Interviewer: What is the starting design, and how does it sit?

The target, nitrogen fixation protein NifX from a Nitrospinota bacterium: MRVAFATKDGVSVNDHFGWARDFLLYDVSADGTSKAGKITFDGGELDERGNDDKLSGKIDALAGCHIVYSEAIGGSAAARLTNRKILPMVARDERSITGILDMVKTALSGPTPPWLRKITQTSDPSRFDRFDEEDGD

The binder, an antibody Fv: VH: QVQLQQSGAELVRAGSSVKMSCKASGYTFTRHIMNWVKQRPGQGLEWIGYISPRRGYTSYNEKFKGKTTLTVDRSSSTAYMQLRSLTSEDAAVYFCARELNLNTPNPADGFDSWGQGTTLTVSS VL: DIQMTQTTSSLSASLGDRVTISCRASQDVSFFLNWYQQKPDGTVKLLIYYADILHSGVPSRFSGSGSGTDYSLTISNLEHEDIATYFCQQRLATPFTFGGGTKLEIK

Designer: Its heavy chain (HC) surrounds the target's charged loop, R92 to R95, and extends CDR-H3 toward M103 and W115. Its light chain (LC) lies against helices around A78 and K118. Binder residues are labelled HC or LC and numbered sequentially along each chain; unlabelled residues are the target's. All structures and outcomes here are computed predictions, not measurements. Each mutant is compared with the template, the best design so far.

Interviewer: True or false: HC S52T/N106S with LC I53E weakens binding.

Designer: False, predicted binding strengthens, and this becomes the template. LC E53 keeps isoleucine's contact with P114 and adds salt bridges to R117 and K118. HC T52 retains the hydrogen bond to D93 and also reaches R92, while HC S106 eases away from W115. The new charge pairing is a plausible cause, though no mutation is isolated.

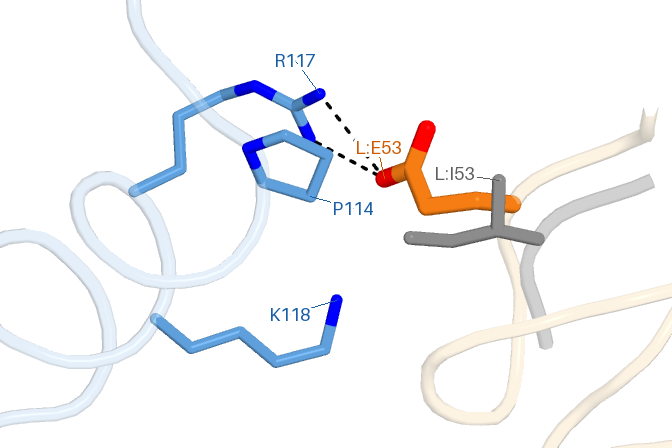
LC I53E near P114, R117 and K118, with the old side chain gray, the new one orange and target residues blue. These views use one predicted model apiece and draw its polar contacts as dashes; the discussion ignores those that don't recur across predictions.

Interviewer: Is HC T52Y/R54K/P107L harmful or helpful?

Designer: Very harmful, the prediction says. In the template, HC T52 hydrogen-bonds to D93, HC R54 pairs with D93 and E94, and HC P107 rests against L87, M89 and W115. The mutant cannot be placed reliably, so crowding by tyrosine or a loosened CDR-H3 are only guesses.

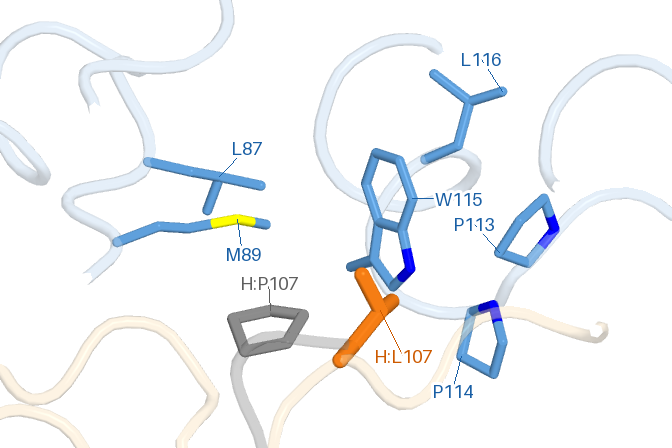
HC P107L, laid onto the earlier design's pose, near L87, M89 and W115.

Interviewer: Is HC Y50H/Y57P/L102D bad news for binding?

Designer: Yes, the predicted loss is large. HC Y50 covered R92, HC Y57 met D93 and R95, and HC L102 touched D93. The new arrangement is again uncertain. Proline could distort CDR-H2, and aspartate could repel D93.

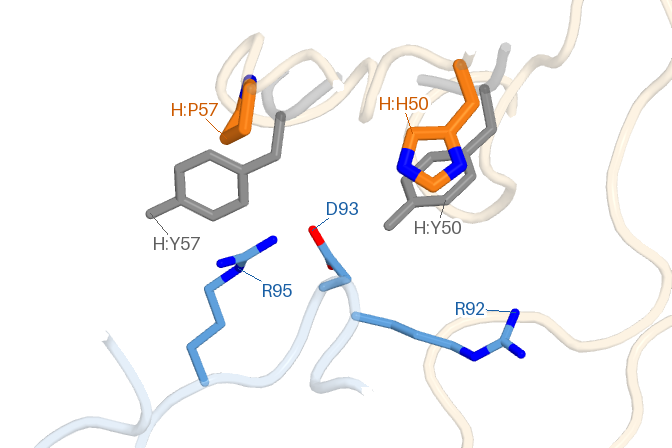
HC Y50H/Y57P beside R92, D93 and R95.

Interviewer: Should I expect HC L102F/A108P to leave binding intact, or change it?

Designer: Change it, for the better in the model, so both carry forward. HC F102 gives up leucine's contact with D93, and HC P108 grazes R92, where alanine had no steady contact. The pose shifts, and HC R55 gains a salt bridge to E94. The benefit may be indirect, through the shape of CDR-H3.

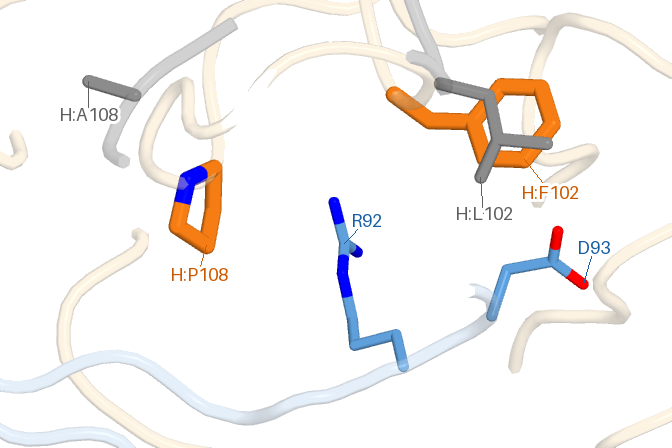
HC L102F/A108P near R92 and D93.

Interviewer: True or false: HC F102L/S106P makes a weaker binder.

Designer: True, as predicted. HC L102 touches D93 again, while HC P106 lies against W115 without serine's hydrogen bond. HC R55 loses D93 and E94, and HC Y57 loses D93. Either mutation might have unsettled the hold on that loop.

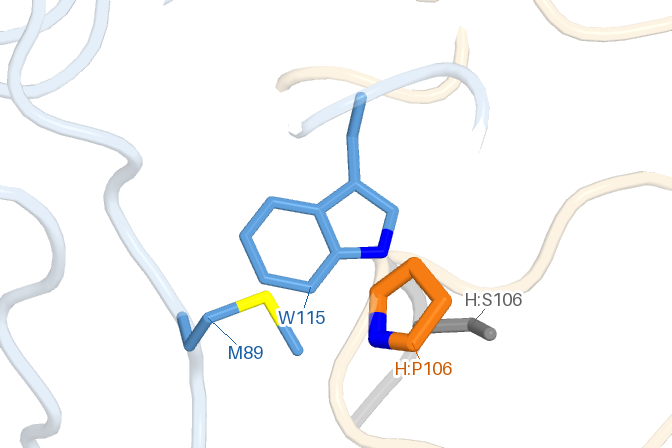
HC S106P beside M89 and W115.

Interviewer: Does HC P105S with LC F32Y/R91N help or harm?

Designer: It harms predicted binding badly. HC P105 nestled among M103, V104, A107 and W115; serine keeps only M103, adding a backbone hydrogen bond to Y69. LC Y32 still meets L87, and LC N91 removes a positive charge near R92. Lost hydrophobic contact may outweigh any relief from repulsion.

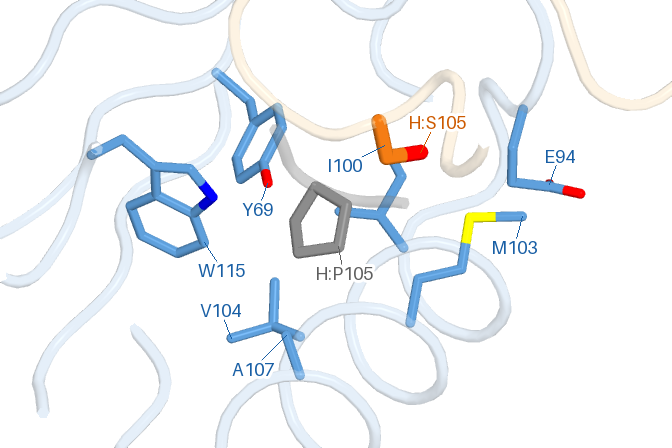
HC P105S among Y69, M103, V104, A107 and W115.

Interviewer: Would LC Y49W/Y50L be bad news?

Designer: Yes, modelled binding falls. Framework LC W49 presses more closely on P114 than tyrosine did, and LC L50 keeps P114, W115 and the backbone hydrogen bond to K118. These contacts don't explain the decline.

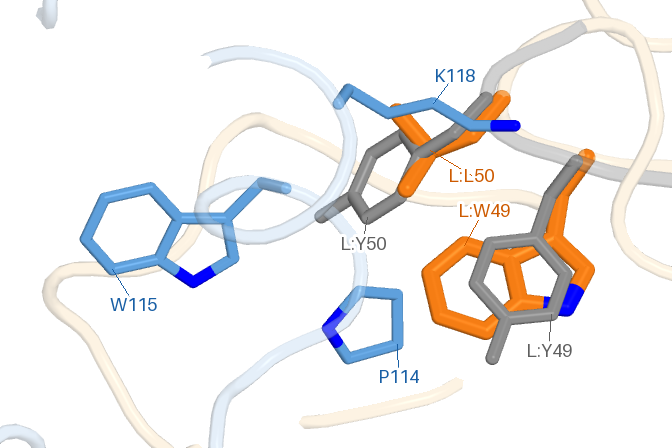
LC Y49W/Y50L beside P114, W115 and K118.

Interviewer: Does binding stay intact with HC P105R and LC R91A, or change?

Designer: It changes, much for the worse by prediction. HC R105 retains only M103 from proline's hydrophobic patch, and HC P107 loses L87. LC A91 drops the like charge near R92. The patch seems to prefer compact, nonpolar proline, but both HC P105 replacements come with LC R91 mutations, so that arginine might matter too.

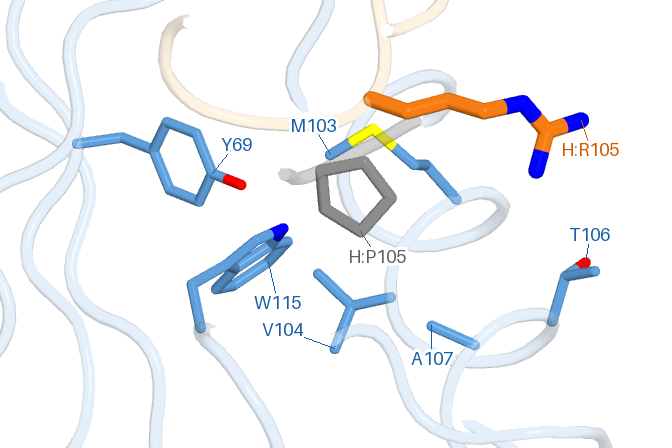
HC P105R near M103, V104, A107 and W115.

Interviewer: True or false: HC Y50F with LC Y50Q weakens binding.

Designer: True, and the computed drop is large. HC F50 only skims R92, which tyrosine covered. LC Q50 withdraws from P114, W115 and K118 and loses the backbone hydrogen bond. A broad aromatic ring probably suits that surface better than a flexible amide.

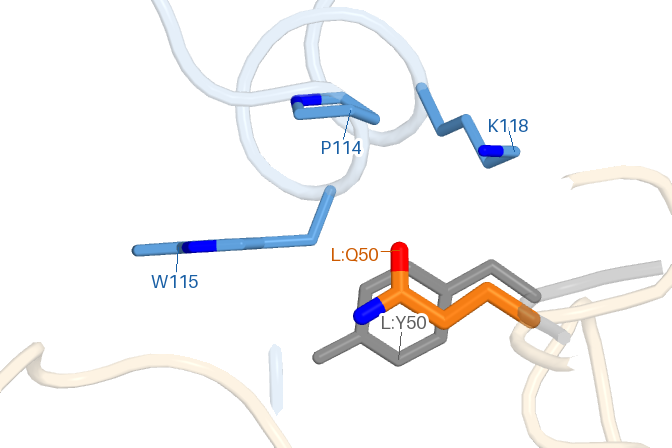
LC Y50Q beside P114, W115 and K118.

Interviewer: Is LC S30G/F32L harmful or helpful?

Designer: Helpful, the model suggests, and it is the new template. The smaller residues make lighter contact, LC G30 with T82 and LC L32 with L87. Meanwhile HC P105 gains a backbone hydrogen bond to Y69, HC S106 settles against W115, and HC P108 against R92. Trimming CDR-L1 may let CDR-H3 seat better.

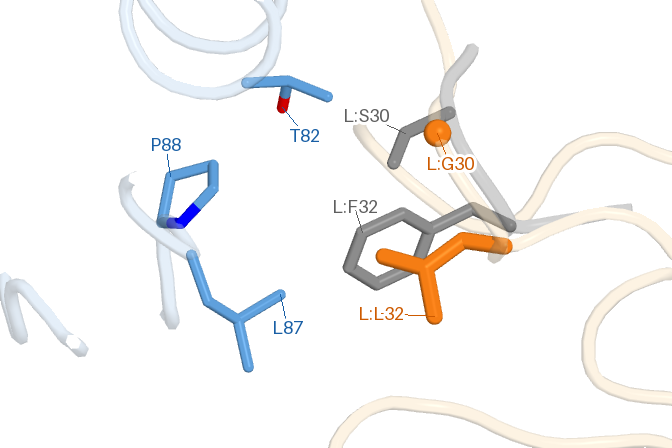
LC S30G/F32L near T82, L87 and P88.

Interviewer: What about LC F31L/L92V: bad news?

Designer: Yes, it is expected to bind less well. LC F31 spanned L87, W115, K118 and I119, whereas leucine just brushes K118. LC L92 fitted against A78, A79 and P88, whereas valine grazes A78, T82 and P88. Both replacements look too small for these largely nonpolar surfaces.

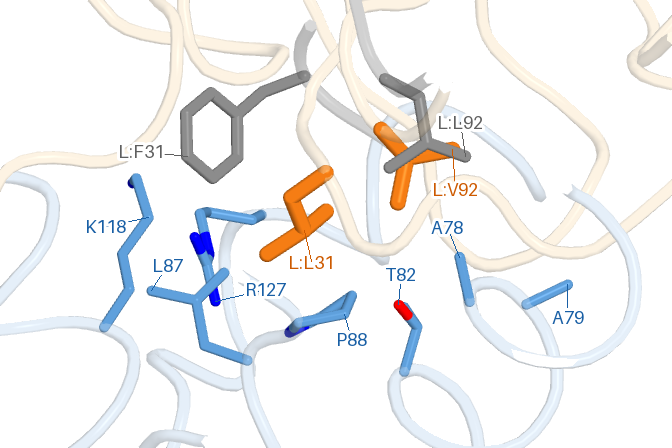
LC F31L/L92V near A78, A79, L87, P88 and K118.

Interviewer: Should I expect HC Y57I/S106N to change binding?

Designer: No, predicted binding is about the same, and the template stays. HC I57 loosens tyrosine's contact with D93 and R95. HC N106 adds a hydrogen bond to W115, while HC P105 loses its bond to Y69. These changes may be minor, or may cancel.

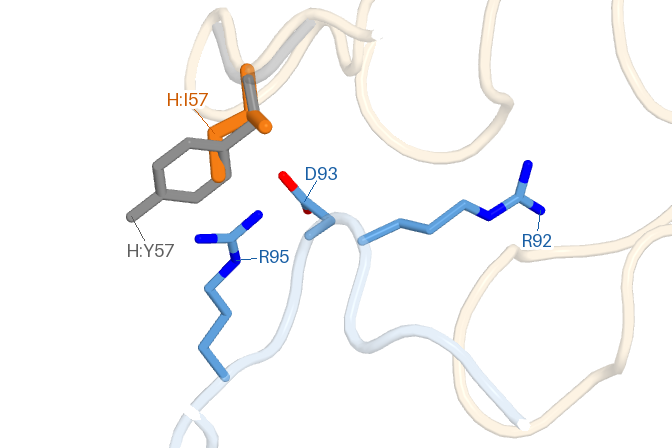
HC Y57I beside R92, D93 and R95.

Interviewer: True or false: HC Y57W/T104M weakens binding.

Designer: False; modelled binding hardly moves, so neither is kept. HC W57 spreads across R92 to R95, and HC M104 keeps E94 while trading M103 for A91 and I100. Broader contact brings no evident gain.

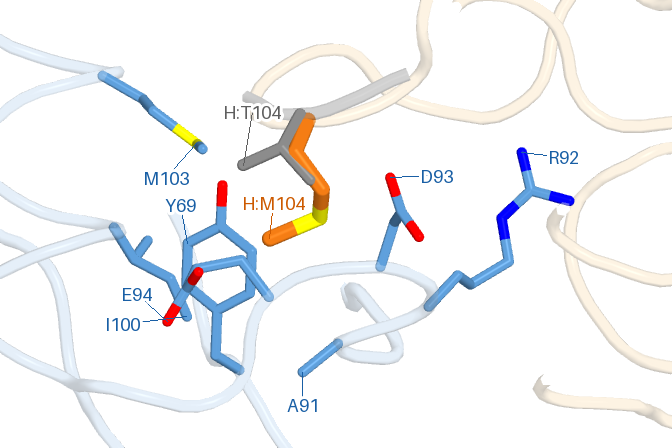
HC T104M near A91, E94, I100 and M103.

Interviewer: Is HC Y50T with LC D52H helpful or harmful?

Designer: Neither, by prediction, and the template stands. HC T50 gives up most of the contact with R92, and LC H52 replaces a salt bridge to K118 with a hydrogen bond. Neighbouring LC E53 may supply enough negative charge. This tolerance at HC 50 also points toward LC Y50Q as the costlier half of that earlier pair.

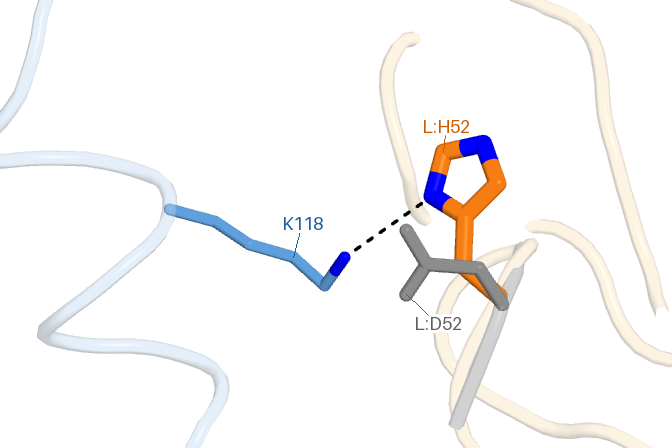
LC D52H beside K118.

Interviewer: Does LC A93Q/F96R spell bad news?

Designer: Yes, predicted binding falls sharply. LC Q93 sits closer against G75 than alanine did. LC F96 only brushed R92, but arginine brings another positive charge beside it, and HC P108 loses its contact there. Repulsion is a likely cause, though glutamine could contribute.

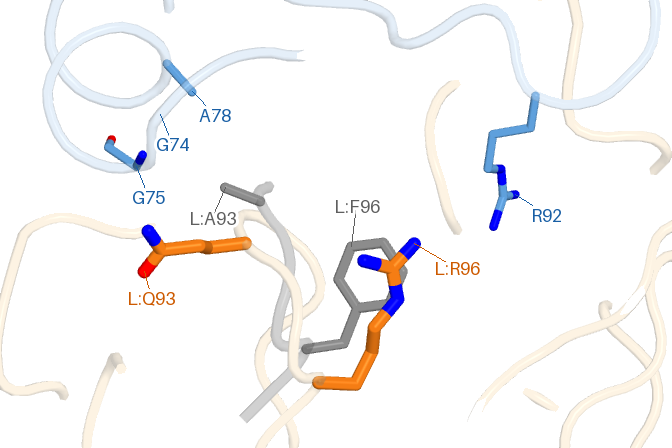
LC A93Q/F96R near G75, A78 and R92.

Interviewer: Will HC R55W/E99N leave binding intact, or change it?

Designer: Change it, for the worse in the model. HC W55 still touches D93 but loses arginine's backbone hydrogen bond. HC N99 forfeits the salt bridge to R92. Both losses plausibly weaken the hold on this charged loop.

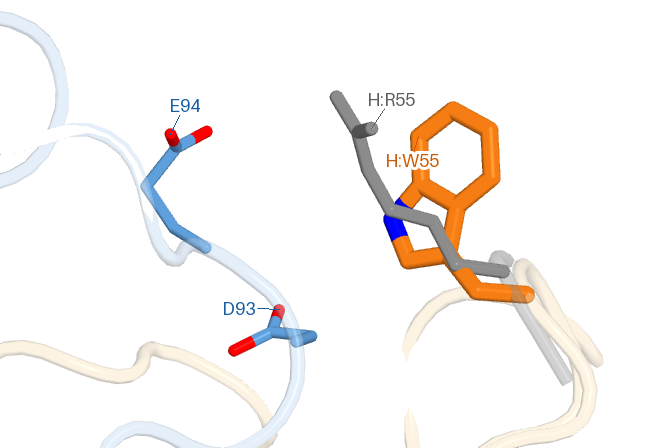
HC R55W beside D93 and E94.

Interviewer: Which design comes out best overall?

Designer: The one carrying HC S52T/L102F/N106S/A108P and LC S30G/F32L/I53E. It is predicted to bind far better than the start, with a confidently modelled interface.

Its sequence: VH: QVQLQQSGAELVRAGSSVKMSCKASGYTFTRHIMNWVKQRPGQGLEWIGYITPRRGYTSYNEKFKGKTTLTVDRSSSTAYMQLRSLTSEDAAVYFCARELNFNTPSPPDGFDSWGQGTTLTVSS VL: DIQMTQTTSSLSASLGDRVTISCRASQDVGFLLNWYQQKPDGTVKLLIYYADELHSGVPSRFSGSGSGTDYSLTISNLEHEDIATYFCQQRLATPFTFGGGTKLEIK

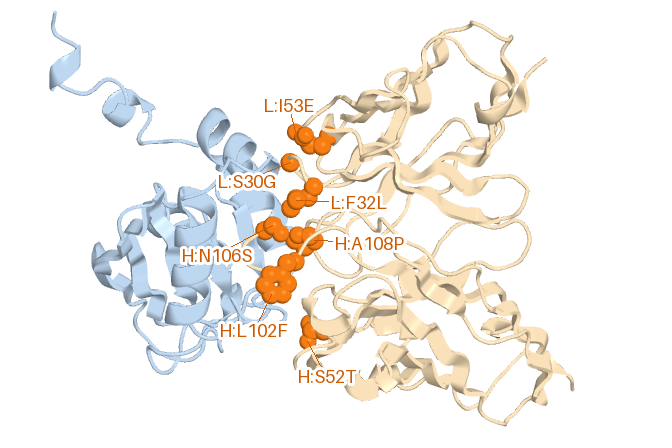
The whole final complex, with the target pale blue, the binder pale orange and side chains that differ from the start as orange spheres.

Interviewer: What does this target want from a binder?

Designer: The predictions favor complementary charges around its loop: acidic HC E99 for R92, basic HC R54 for D93 and E94, and hydrogen bonds to D93 from HC T52 and HC R55. R117 and K118 suit an acid at LC 53. The hydrophobic surface from L87 and M89 to M103 and W115 suits compact prolines at HC 105 and 107, flanked by aromatic LC F31 and LC Y50, while LC L92 covers A78, A79 and P88.

They also favor smaller residues at LC 30 and 32 and the HC F102/P108 pair, with some freedom at HC 50, 57 and 104 and LC 52. They argue against more positive charge beside R92, polar replacements for HC P105, and shrinking LC F31, Y50 or L92. Since the mutations come in groups, each single-position preference remains an inference.